Biochemist: The site on this Mycobacterium tail terminator mixes greasy loop residues with acidic side chains on strands. How does a nanobody cover the first without leaving the second short of polar partners?
The target sequence: MTIPILGTPSAYRLTRNYFLAECPARGWPTNFEQRVPDPLPSGRRFWTCELLNTVKPLRFTSSQLLQLRYYDPNGARAEQIAFDAWELWQVMPSFGLVQDVEHAGGPTSQKDPDYPDLERYVITAWVTVVNTNPVITP
The starting nanobody: EVQLVESGGGLVQTGGSLRLSCTASGSGINLGAMGWYRQVPGTQYELVAGIGINGGALYEDSVKGRFTISRDNAKNTLYLQMNSLKPEDTGMYYCAGFNKRTRTDSWGQGTQVTVSS

Backbone model:
């Protein structure tokens, strides 16, 4: 049984699944979506992640620029978790679907004006995944 | 500008082996994923094997167990060890690499592999 891949895997979904597998052991929150949750989760700690751009290196890969965001009411904890999250993210590559995670920016403190009582750290990285073209696409 | 040059192609009998090499040259080389592609005349290019910067490898189903992709990042060189060659492996083999500085693909000129019956 082959994995049902529709040509271009979602770097967002792969990153989310990777973090959700790792978060419990680290005591990190497991709310990880594209938008800020409504209502906010208990403890007001959560992740958001947004796809900003896509290119297709070597035609068998897709490099997807993701912005990962961590929200926390505690500033010192937010900073530490953001730096640890980058360390975790950069080692996500394993051959299969994810080939590379390349730093593009952060961790940087960047408050969300809609949530003045929360600290937010932002990390941006290119996540390169394998397309299953040519088996699927032509 | 990064230039990729393949070598190691040639004529070999069925069951034989070849080792392809691809060396990158130029200033400021910063390559991410790399791969070997092949084309039989009149067909589209197909991926033979790909390798990430950390060494994880992906193989096309028909070459699994026979071909091994590897890279030496210190030498900016990509390899393809091709064992148990079959006539259907005949084709032009191209090295490709993702240039992380320019965020564009670089391709070699190709090396011919011919497997005789």
């Amino acid at each position: 049984m082959t994995i049902p891949i529709l040509g271009t895997p979602s770097a967002y979904r792969l990153t989310r699944n990777y973090f959700l597998a790792e978060c419990p052991a680290r005591g990190w929150p497991t709310n990880f979506e594209q938008r800020v949750p409504d209502p906010l989760p208990s403890g007001r700690r959560f992740w958001t992640c947004e796809l900003l751009n896509t290119v297709k290196p070597l035609r068998f890969t897709s490099s997807q620029l993701l912005q990962l965001r961590y929200y926390d009411p505690n500033g010192a904890r937010a900073e530490q978790i953001a730096f640890d999250a980058w360390e975790l993210w950069q080692v996500m590559p394993s051959f299969g679907l994810v080939q590379d995670v390349e730093h593009a920016g952060g961790p940087t403190s960047q408050k969300d004006p809609d949530y003045p009582d929360l600290e937010r750290y932002v990390i941006t990285a290119w996540v390169t995944v394998v397309n299953t073209n040519p088996v699927i696409t032509p | 500008e990064v230039q990729l040059v393949e070598s190691g192609g040639g004529l070999v009998q069925t069951g034989g082996s070849l080792r392809l090499s691809c060396t990158a040259s130029g200033s400021g080389i910063n390559l991410g994923a790399m791969g070997w592609y092949r084309q039989v005349p009149g067909t589209q290019y197909e991926l033979v094997a790909g390798i990430g910067i950390n060494g994880g490898a992906l193989y096309e189903d028909s070459v699994k167990g026979r071909f091994t992709i590897s890279r030496d990042n210190a030498k900016n060189t990509l390899y393809l060890q091709m064992n148990s060659l079959k006539p259907e492996d005949t084709g032009m083999y191209y090295c490709a690499g993702f240039n992380k500085r320019t965020r564009t693909d670089s391709w070699g000129q190709g090396t011919q592999v011919t497997v005789s019956s």

Structural biologist: All structures here are computed, and every binding verdict is a prediction from a modelled interface, not a measurement. Numbering runs sequentially along each chain, without an antibody scheme. Initially, the binder's Tyr37, Leu47, Phe98 and Asp105 meet the target's Pro57–Phe60 loop, while its Lys100 and Arg103 pair with the target's Asp100 and Glu102.

Biochemist: Characterise the outcome of p.Gly52Met with p.Gly97Trp in the binder.

Structural biologist: Impaired binding is predicted. Gly52 in CDR2 grazes target Gln99, and Gly97 in CDR3 grazes target Leu58. The variant has no reliable pose; either larger side chain might cause crowding.

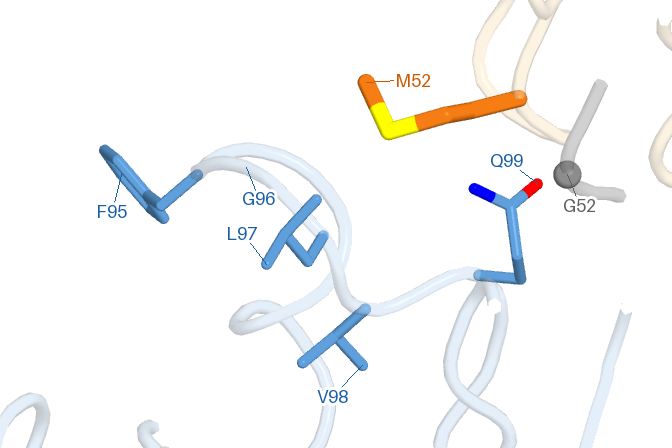
Edit p.Gly52Met near target Phe95–Gln99, with the old side chain gray, the new orange and target residues blue. Each close-up shows one of several predicted models, with close polar atoms joined by dashes; the text goes by what most predictions agree on, which may be fewer bonds.

Biochemist: Does p.Lys100Arg weaken or strengthen the grip?

Structural biologist: It weakens the predicted grip. The CDR3 lysine forms a salt bridge with target Asp100 and lies against Glu102. Arginine keeps the charge but yields no dependable pose, so contacts cannot explain the loss.

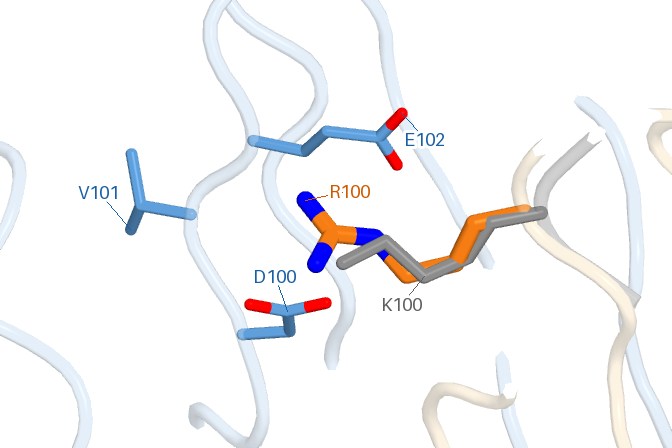
Edit p.Lys100Arg, overlaid on the earlier pose, near target Asp100 and Glu102.

Biochemist: Do p.Ile51Val and p.Phe98Leu enhance affinity?

Structural biologist: No, predicted affinity is diminished. Ile51 in CDR2 has no stable target contact, whereas Phe98 in CDR3 rests on target Pro57 and Leu58. Losing that ring may matter, but the variant's placement is uncertain.

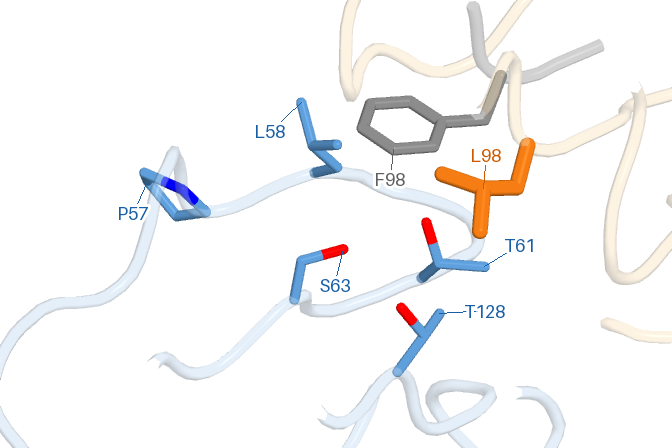
Edit p.Phe98Leu near target Pro57 and Leu58.

Biochemist: What does p.Ile53Gly do to affinity?

Structural biologist: It lowers predicted affinity. This CDR2 isoleucine leans on target Asp100. Glycine removes the side chain and may loosen the loop, and no convincing pose emerges.

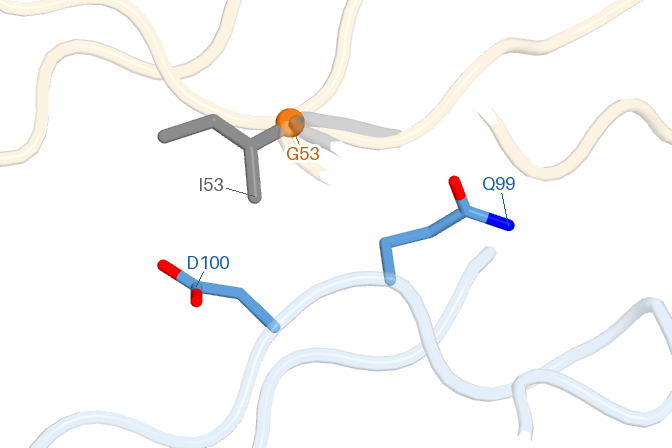
Edit p.Ile53Gly near target Gln99 and Asp100.

Biochemist: Characterise the outcome of p.Gly56Phe.

Structural biologist: Improved binding is predicted, making this the current lead. The CDR2 glycine has no lasting contact, while phenylalanine reaches target Gly96 and Val130. Covering that nonpolar surface apparently outweighs the binder's Leu58 losing touch with Val130.

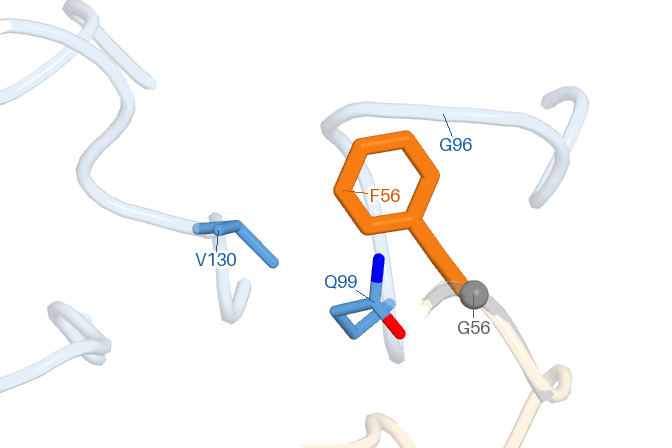
Edit p.Gly56Phe near target Gly96 and Val130, with the old binder overlaid on the new pose.

Biochemist: Do p.Asn54Asp and p.Phe98Tyr weaken or strengthen the grip?

Structural biologist: They greatly weaken it in the prediction. Asn54 in CDR2 hydrogen-bonds to the target's Ser94 backbone and touches Gln99; aspartate, lacking a side-chain donor, keeps neither contact. The binder docks differently, with Tyr98 leaving target Pro57 for Phe60, Thr61, Gln99 and Thr128.

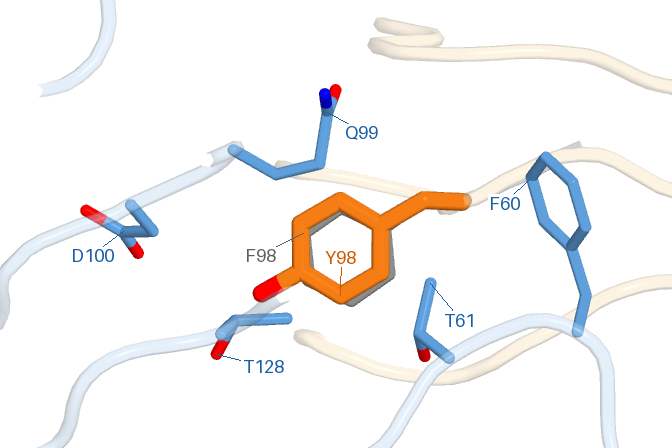
Edit p.Phe98Tyr near target Phe60, Thr61, Gln99 and Thr128, with the old binder overlaid on the new pose.

Biochemist: Do p.Ala33Val and p.Lys100Arg enhance affinity over the current lead?

Structural biologist: Yes, predicted affinity is enhanced, and both carry forward. Val33 in CDR1 adds target Leu58 to alanine's contact with Phe60. Arg100 bridges both target Asp100 and Glu102, where lysine bridges only Asp100. The binder also gains a Gly52 backbone hydrogen bond to target Gln99, though Arg103 loses its bond to target Ser63. Arginine alone fares worse in the starting design, so its value may depend on Val33 or Phe56.

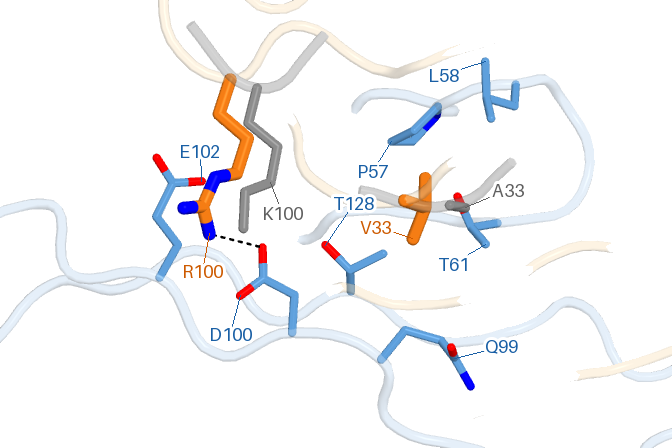
Edits p.Ala33Val and p.Lys100Arg near target Leu58, Asp100 and Glu102.

Biochemist: What does p.Arg103Tyr do to affinity?

Structural biologist: It sharply lowers predicted affinity. This CDR3 arginine pairs with target Glu102 and lies against Trp126. Tyrosine keeps the Trp126 contact and adds a hydrogen bond there, but both Glu102 salt bridges vanish, including the one from binder Arg100. Charge seems worth more here than a ring.

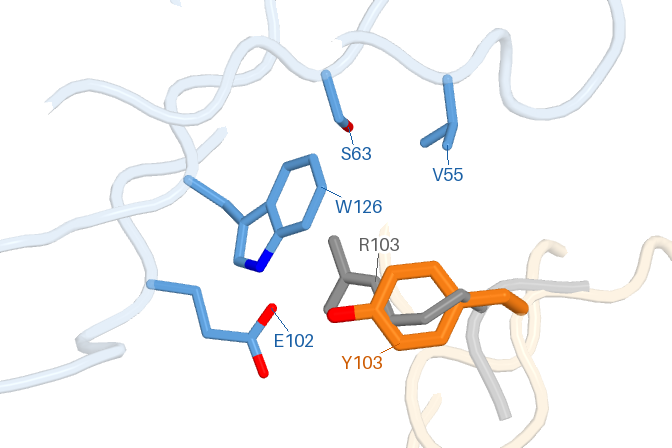
Edit p.Arg103Tyr near target Glu102 and Trp126.

Biochemist: Characterise the outcome of p.Gly52Lys with p.Phe98Ile.

Structural biologist: Severely impaired binding is predicted. In the current lead, Gly52 bonds through its backbone to target Gln99, and Phe98 covers target Val55 and Pro57. Either edit could disturb that fit, but the variant cannot be placed with confidence.

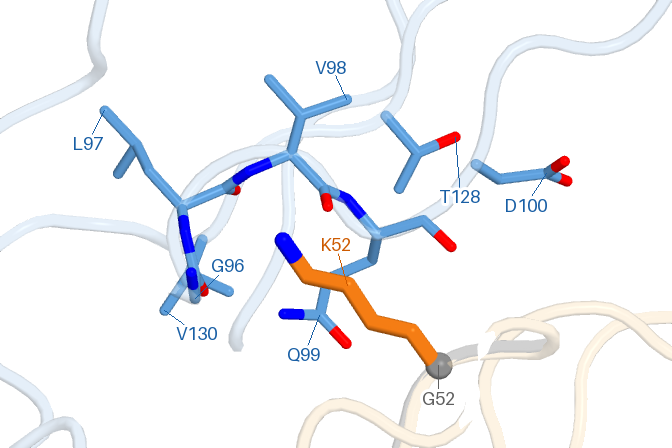
Edit p.Gly52Lys, overlaid on the earlier pose, near target Gly96–Asp100.

Biochemist: Do p.Gly35Pro and p.Phe98Val weaken or strengthen the grip?

Structural biologist: They weaken the modelled grip, and the binder sits differently. Gly35 in CDR1 only brushes target Leu58, whereas proline meets Phe60 and Val130. Binder Val98 trades target Val55 and Pro57 for Leu58, Phe60 and Gln99. The new contacts apparently do not replace the old arrangement.

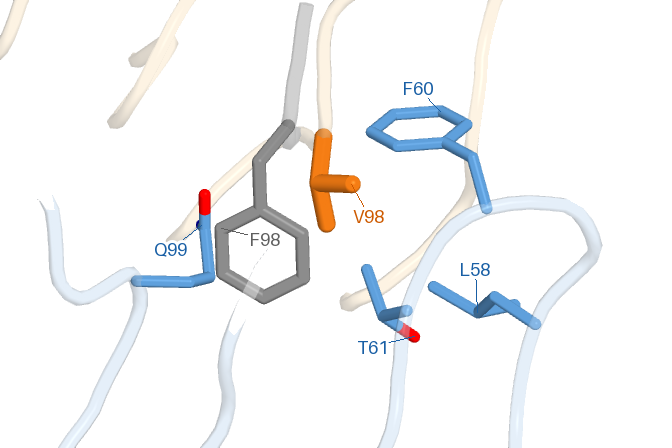
Edit p.Phe98Val near target Leu58, Phe60 and Gln99, with the old binder overlaid on the new pose.

Biochemist: Does p.Phe98Trp enhance affinity?

Structural biologist: No, predicted affinity is comparable, and the current lead stays. Tryptophan covers target Val55 and Pro57 as phenylalanine does, although binder Arg100 loses its bridge to Glu102. A larger ring seems tolerated without benefit.

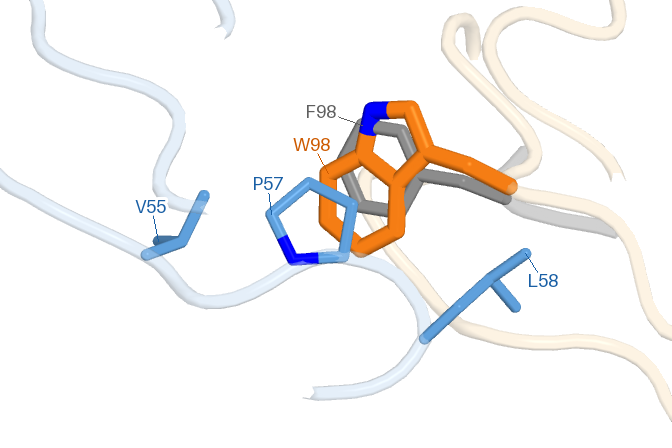
Edit p.Phe98Trp near target Val55 and Pro57.

Biochemist: What do p.Gly97Phe and p.Arg103Trp do to affinity?

Structural biologist: They lower predicted affinity substantially. Phe97, like glycine, hardly reaches target Leu58. Trp103 contacts target Val55 and Trp126 but gives up the Glu102 salt bridge, and binder Arg100 loses target Asp100. Despite new framework contacts with target Ile136 and Pro138, this echoes the tyrosine result, though Phe97 may contribute.

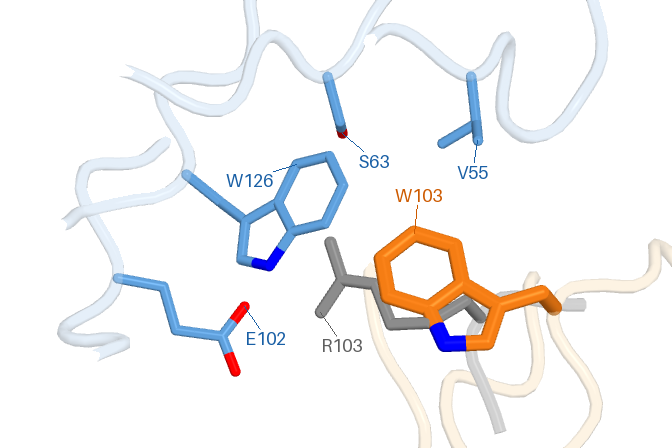
Edit p.Arg103Trp near target Val55, Glu102 and Trp126.

Biochemist: Characterise the outcome of p.Ile53Pro with p.Gly97Val.

Structural biologist: Improved binding is predicted, and both join the current lead. Proline still rests on target Asp100 but lacks isoleucine's backbone hydrogen bond to Gln99; the backbone of binder Phe56 now makes one. Val97 remains at the margin of target Leu58. Either edit might stiffen its loop, but the contacts do not show which helps.

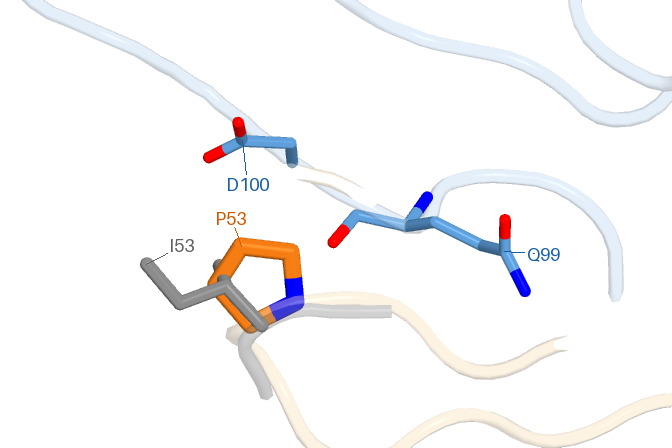
Edit p.Ile53Pro near target Gln99 and Asp100.

Biochemist: Do p.Gly35Leu and p.Phe98Tyr weaken or strengthen the grip?

Structural biologist: They weaken the predicted grip severely. Leu35 reaches target Val130, beyond glycine's faint contact with Leu58, and Tyr98 again leaves target Pro57 for Thr61, Gln99 and Thr128. The pose shifts, breaking hydrogen bonds from binder Tyr37 and Asn54 to the backbones of target Leu58 and Val98. Tyrosine's hydroxyl may suit the Pro57 patch poorly, though it is never tested alone.

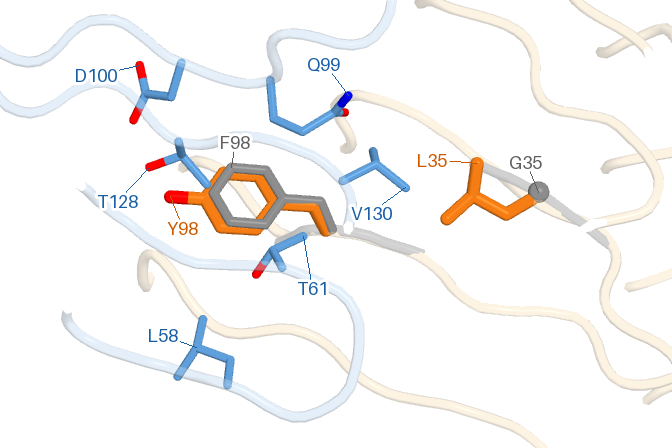
Edits p.Phe98Tyr and p.Gly35Leu near target Thr61, Gln99, Thr128 and Val130, with the old binder overlaid on the new pose.

Biochemist: Do p.Val33Leu and p.Ile51His enhance affinity?

Structural biologist: No, predicted affinity is greatly diminished. Leu33 keeps valine's contacts with target Leu58, Thr61 and Gln99 and adds Pro57 and Phe60. His51, like isoleucine, scarcely meets the target. The contacts do not explain the drop; crowding or an unsettled CDR2 is possible.

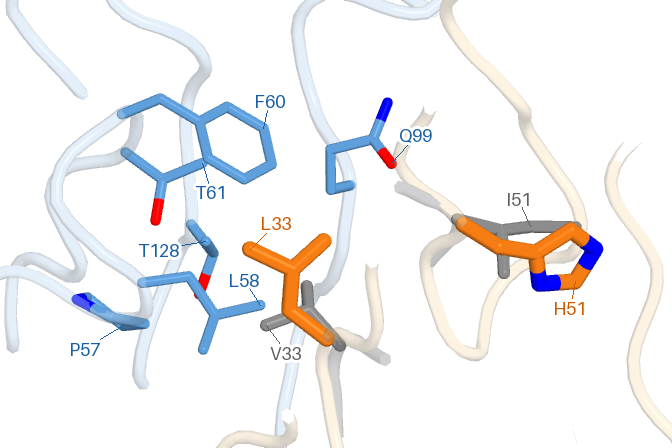
Edits p.Val33Leu and p.Ile51His near target Pro57, Leu58, Phe60, Thr61 and Gln99.

Biochemist: What do p.Gly52Glu and p.Phe98Lys do to affinity?

Structural biologist: They lower predicted affinity steeply, leaving no credible pose. Gly52 skims target Gln99 and Phe98 sits on target Pro57, so charges arrive at a possibly cramped position and a nonpolar one. Either could be costly.

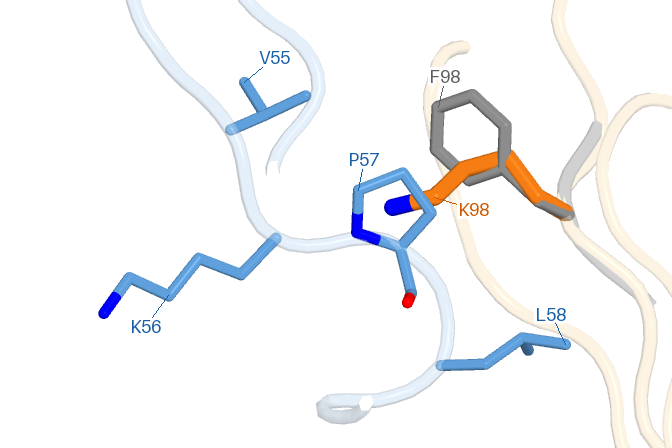
Edit p.Phe98Lys, overlaid on the earlier pose, near target Val55–Leu58.

Biochemist: Characterise the outcome of p.Phe56Leu with p.Arg100Lys.

Structural biologist: Impaired binding is predicted. Phe56 spreads across target Ser94, Gly96, Leu97 and Gln99, a stretch leucine only brushes. Lys100 keeps the salt bridge to target Asp100 but not to Glu102, and binder Asn54 loses its hold on target Val98 and Gln99. Both shorter side chains plausibly cost something.

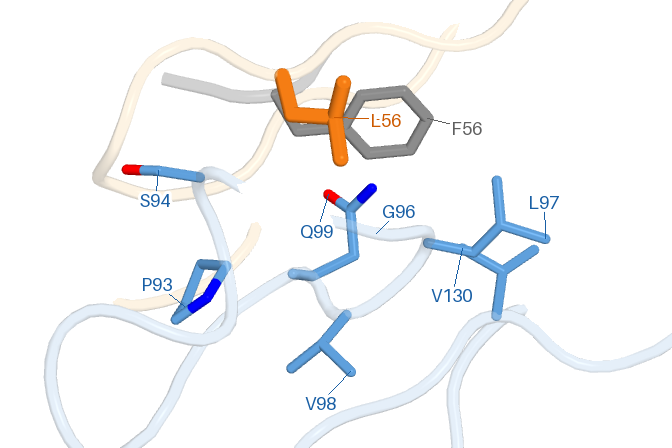
Edit p.Phe56Leu near target Ser94 and Gly96–Gln99.

Biochemist: Do p.Gly32Glu and p.Gly52Arg weaken or strengthen the grip?

Structural biologist: They greatly weaken the predicted grip, and no trustworthy pose results. Gly32 in CDR1 lies just by target Asp100, which could repel glutamate. Arginine may be too large where Gly52 approaches target Gln99.

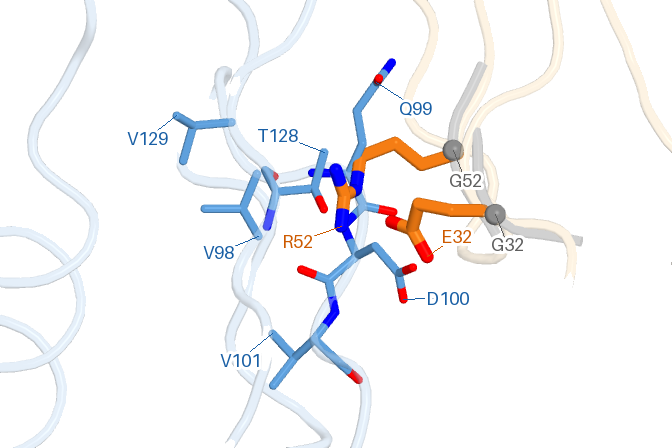
Edits p.Gly52Arg and p.Gly32Glu, overlaid on the earlier pose, near target Gln99 and Asp100.

Biochemist: Which design comes out best overall?

Structural biologist: The one carrying p.Ala33Val, p.Ile53Pro, p.Gly56Phe, p.Gly97Val and p.Lys100Arg. It is predicted to bind far better than the start, with a confidently modelled interface.
Its sequence: EVQLVESGGGLVQTGGSLRLSCTASGSGINLGVMGWYRQVPGTQYELVAGIGPNGFALYEDSVKGRFTISRDNAKNTLYLQMNSLKPEDTGMYYCAVFNRRTRTDSWGQGTQVTVSS

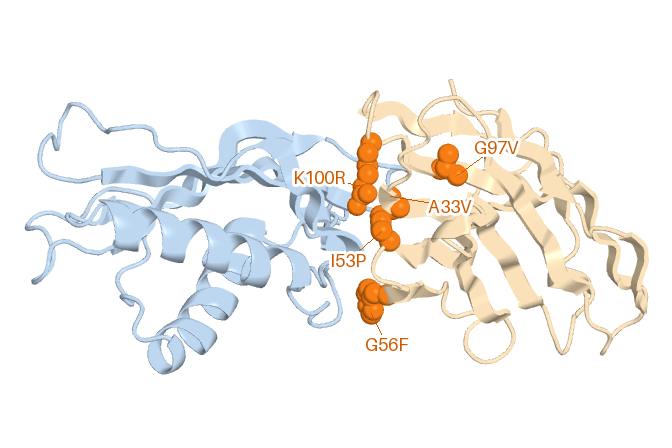
The final complex, with the target pale blue, the binder pale orange and side chains that differ from the start as orange spheres.

Biochemist: What does this target want from a binder?

Structural biologist: The predictions favor nonpolar cover for its loops and positive charge for its acids. Around target Pro57–Phe60, that means phenylalanine or tryptophan at binder position 98 and a compact valine at 33. Binder Leu47 and Leu58 lie against target Phe60, while Tyr37 and Asp105 hydrogen-bond to the target's Leu58 backbone.

Along target Ser94–Asp100, they favor a broad ring at binder position 56, asparagine at 54 for hydrogen bonds, and proline or isoleucine over glycine at 53. For target Asp100 and Glu102, they favor arginine at binder position 103 and, in the improved setting, at 100.

They disfavor trading binder Arg103 for an aromatic residue. Designs that replace binder Gly35 or Gly52, or put tyrosine or a nonaromatic residue at 98, also all fare worse, although those edits always come paired, so individual blame is uncertain. Extra contacts are no guarantee of better predicted binding, especially when they displace the pose or cost salt bridges.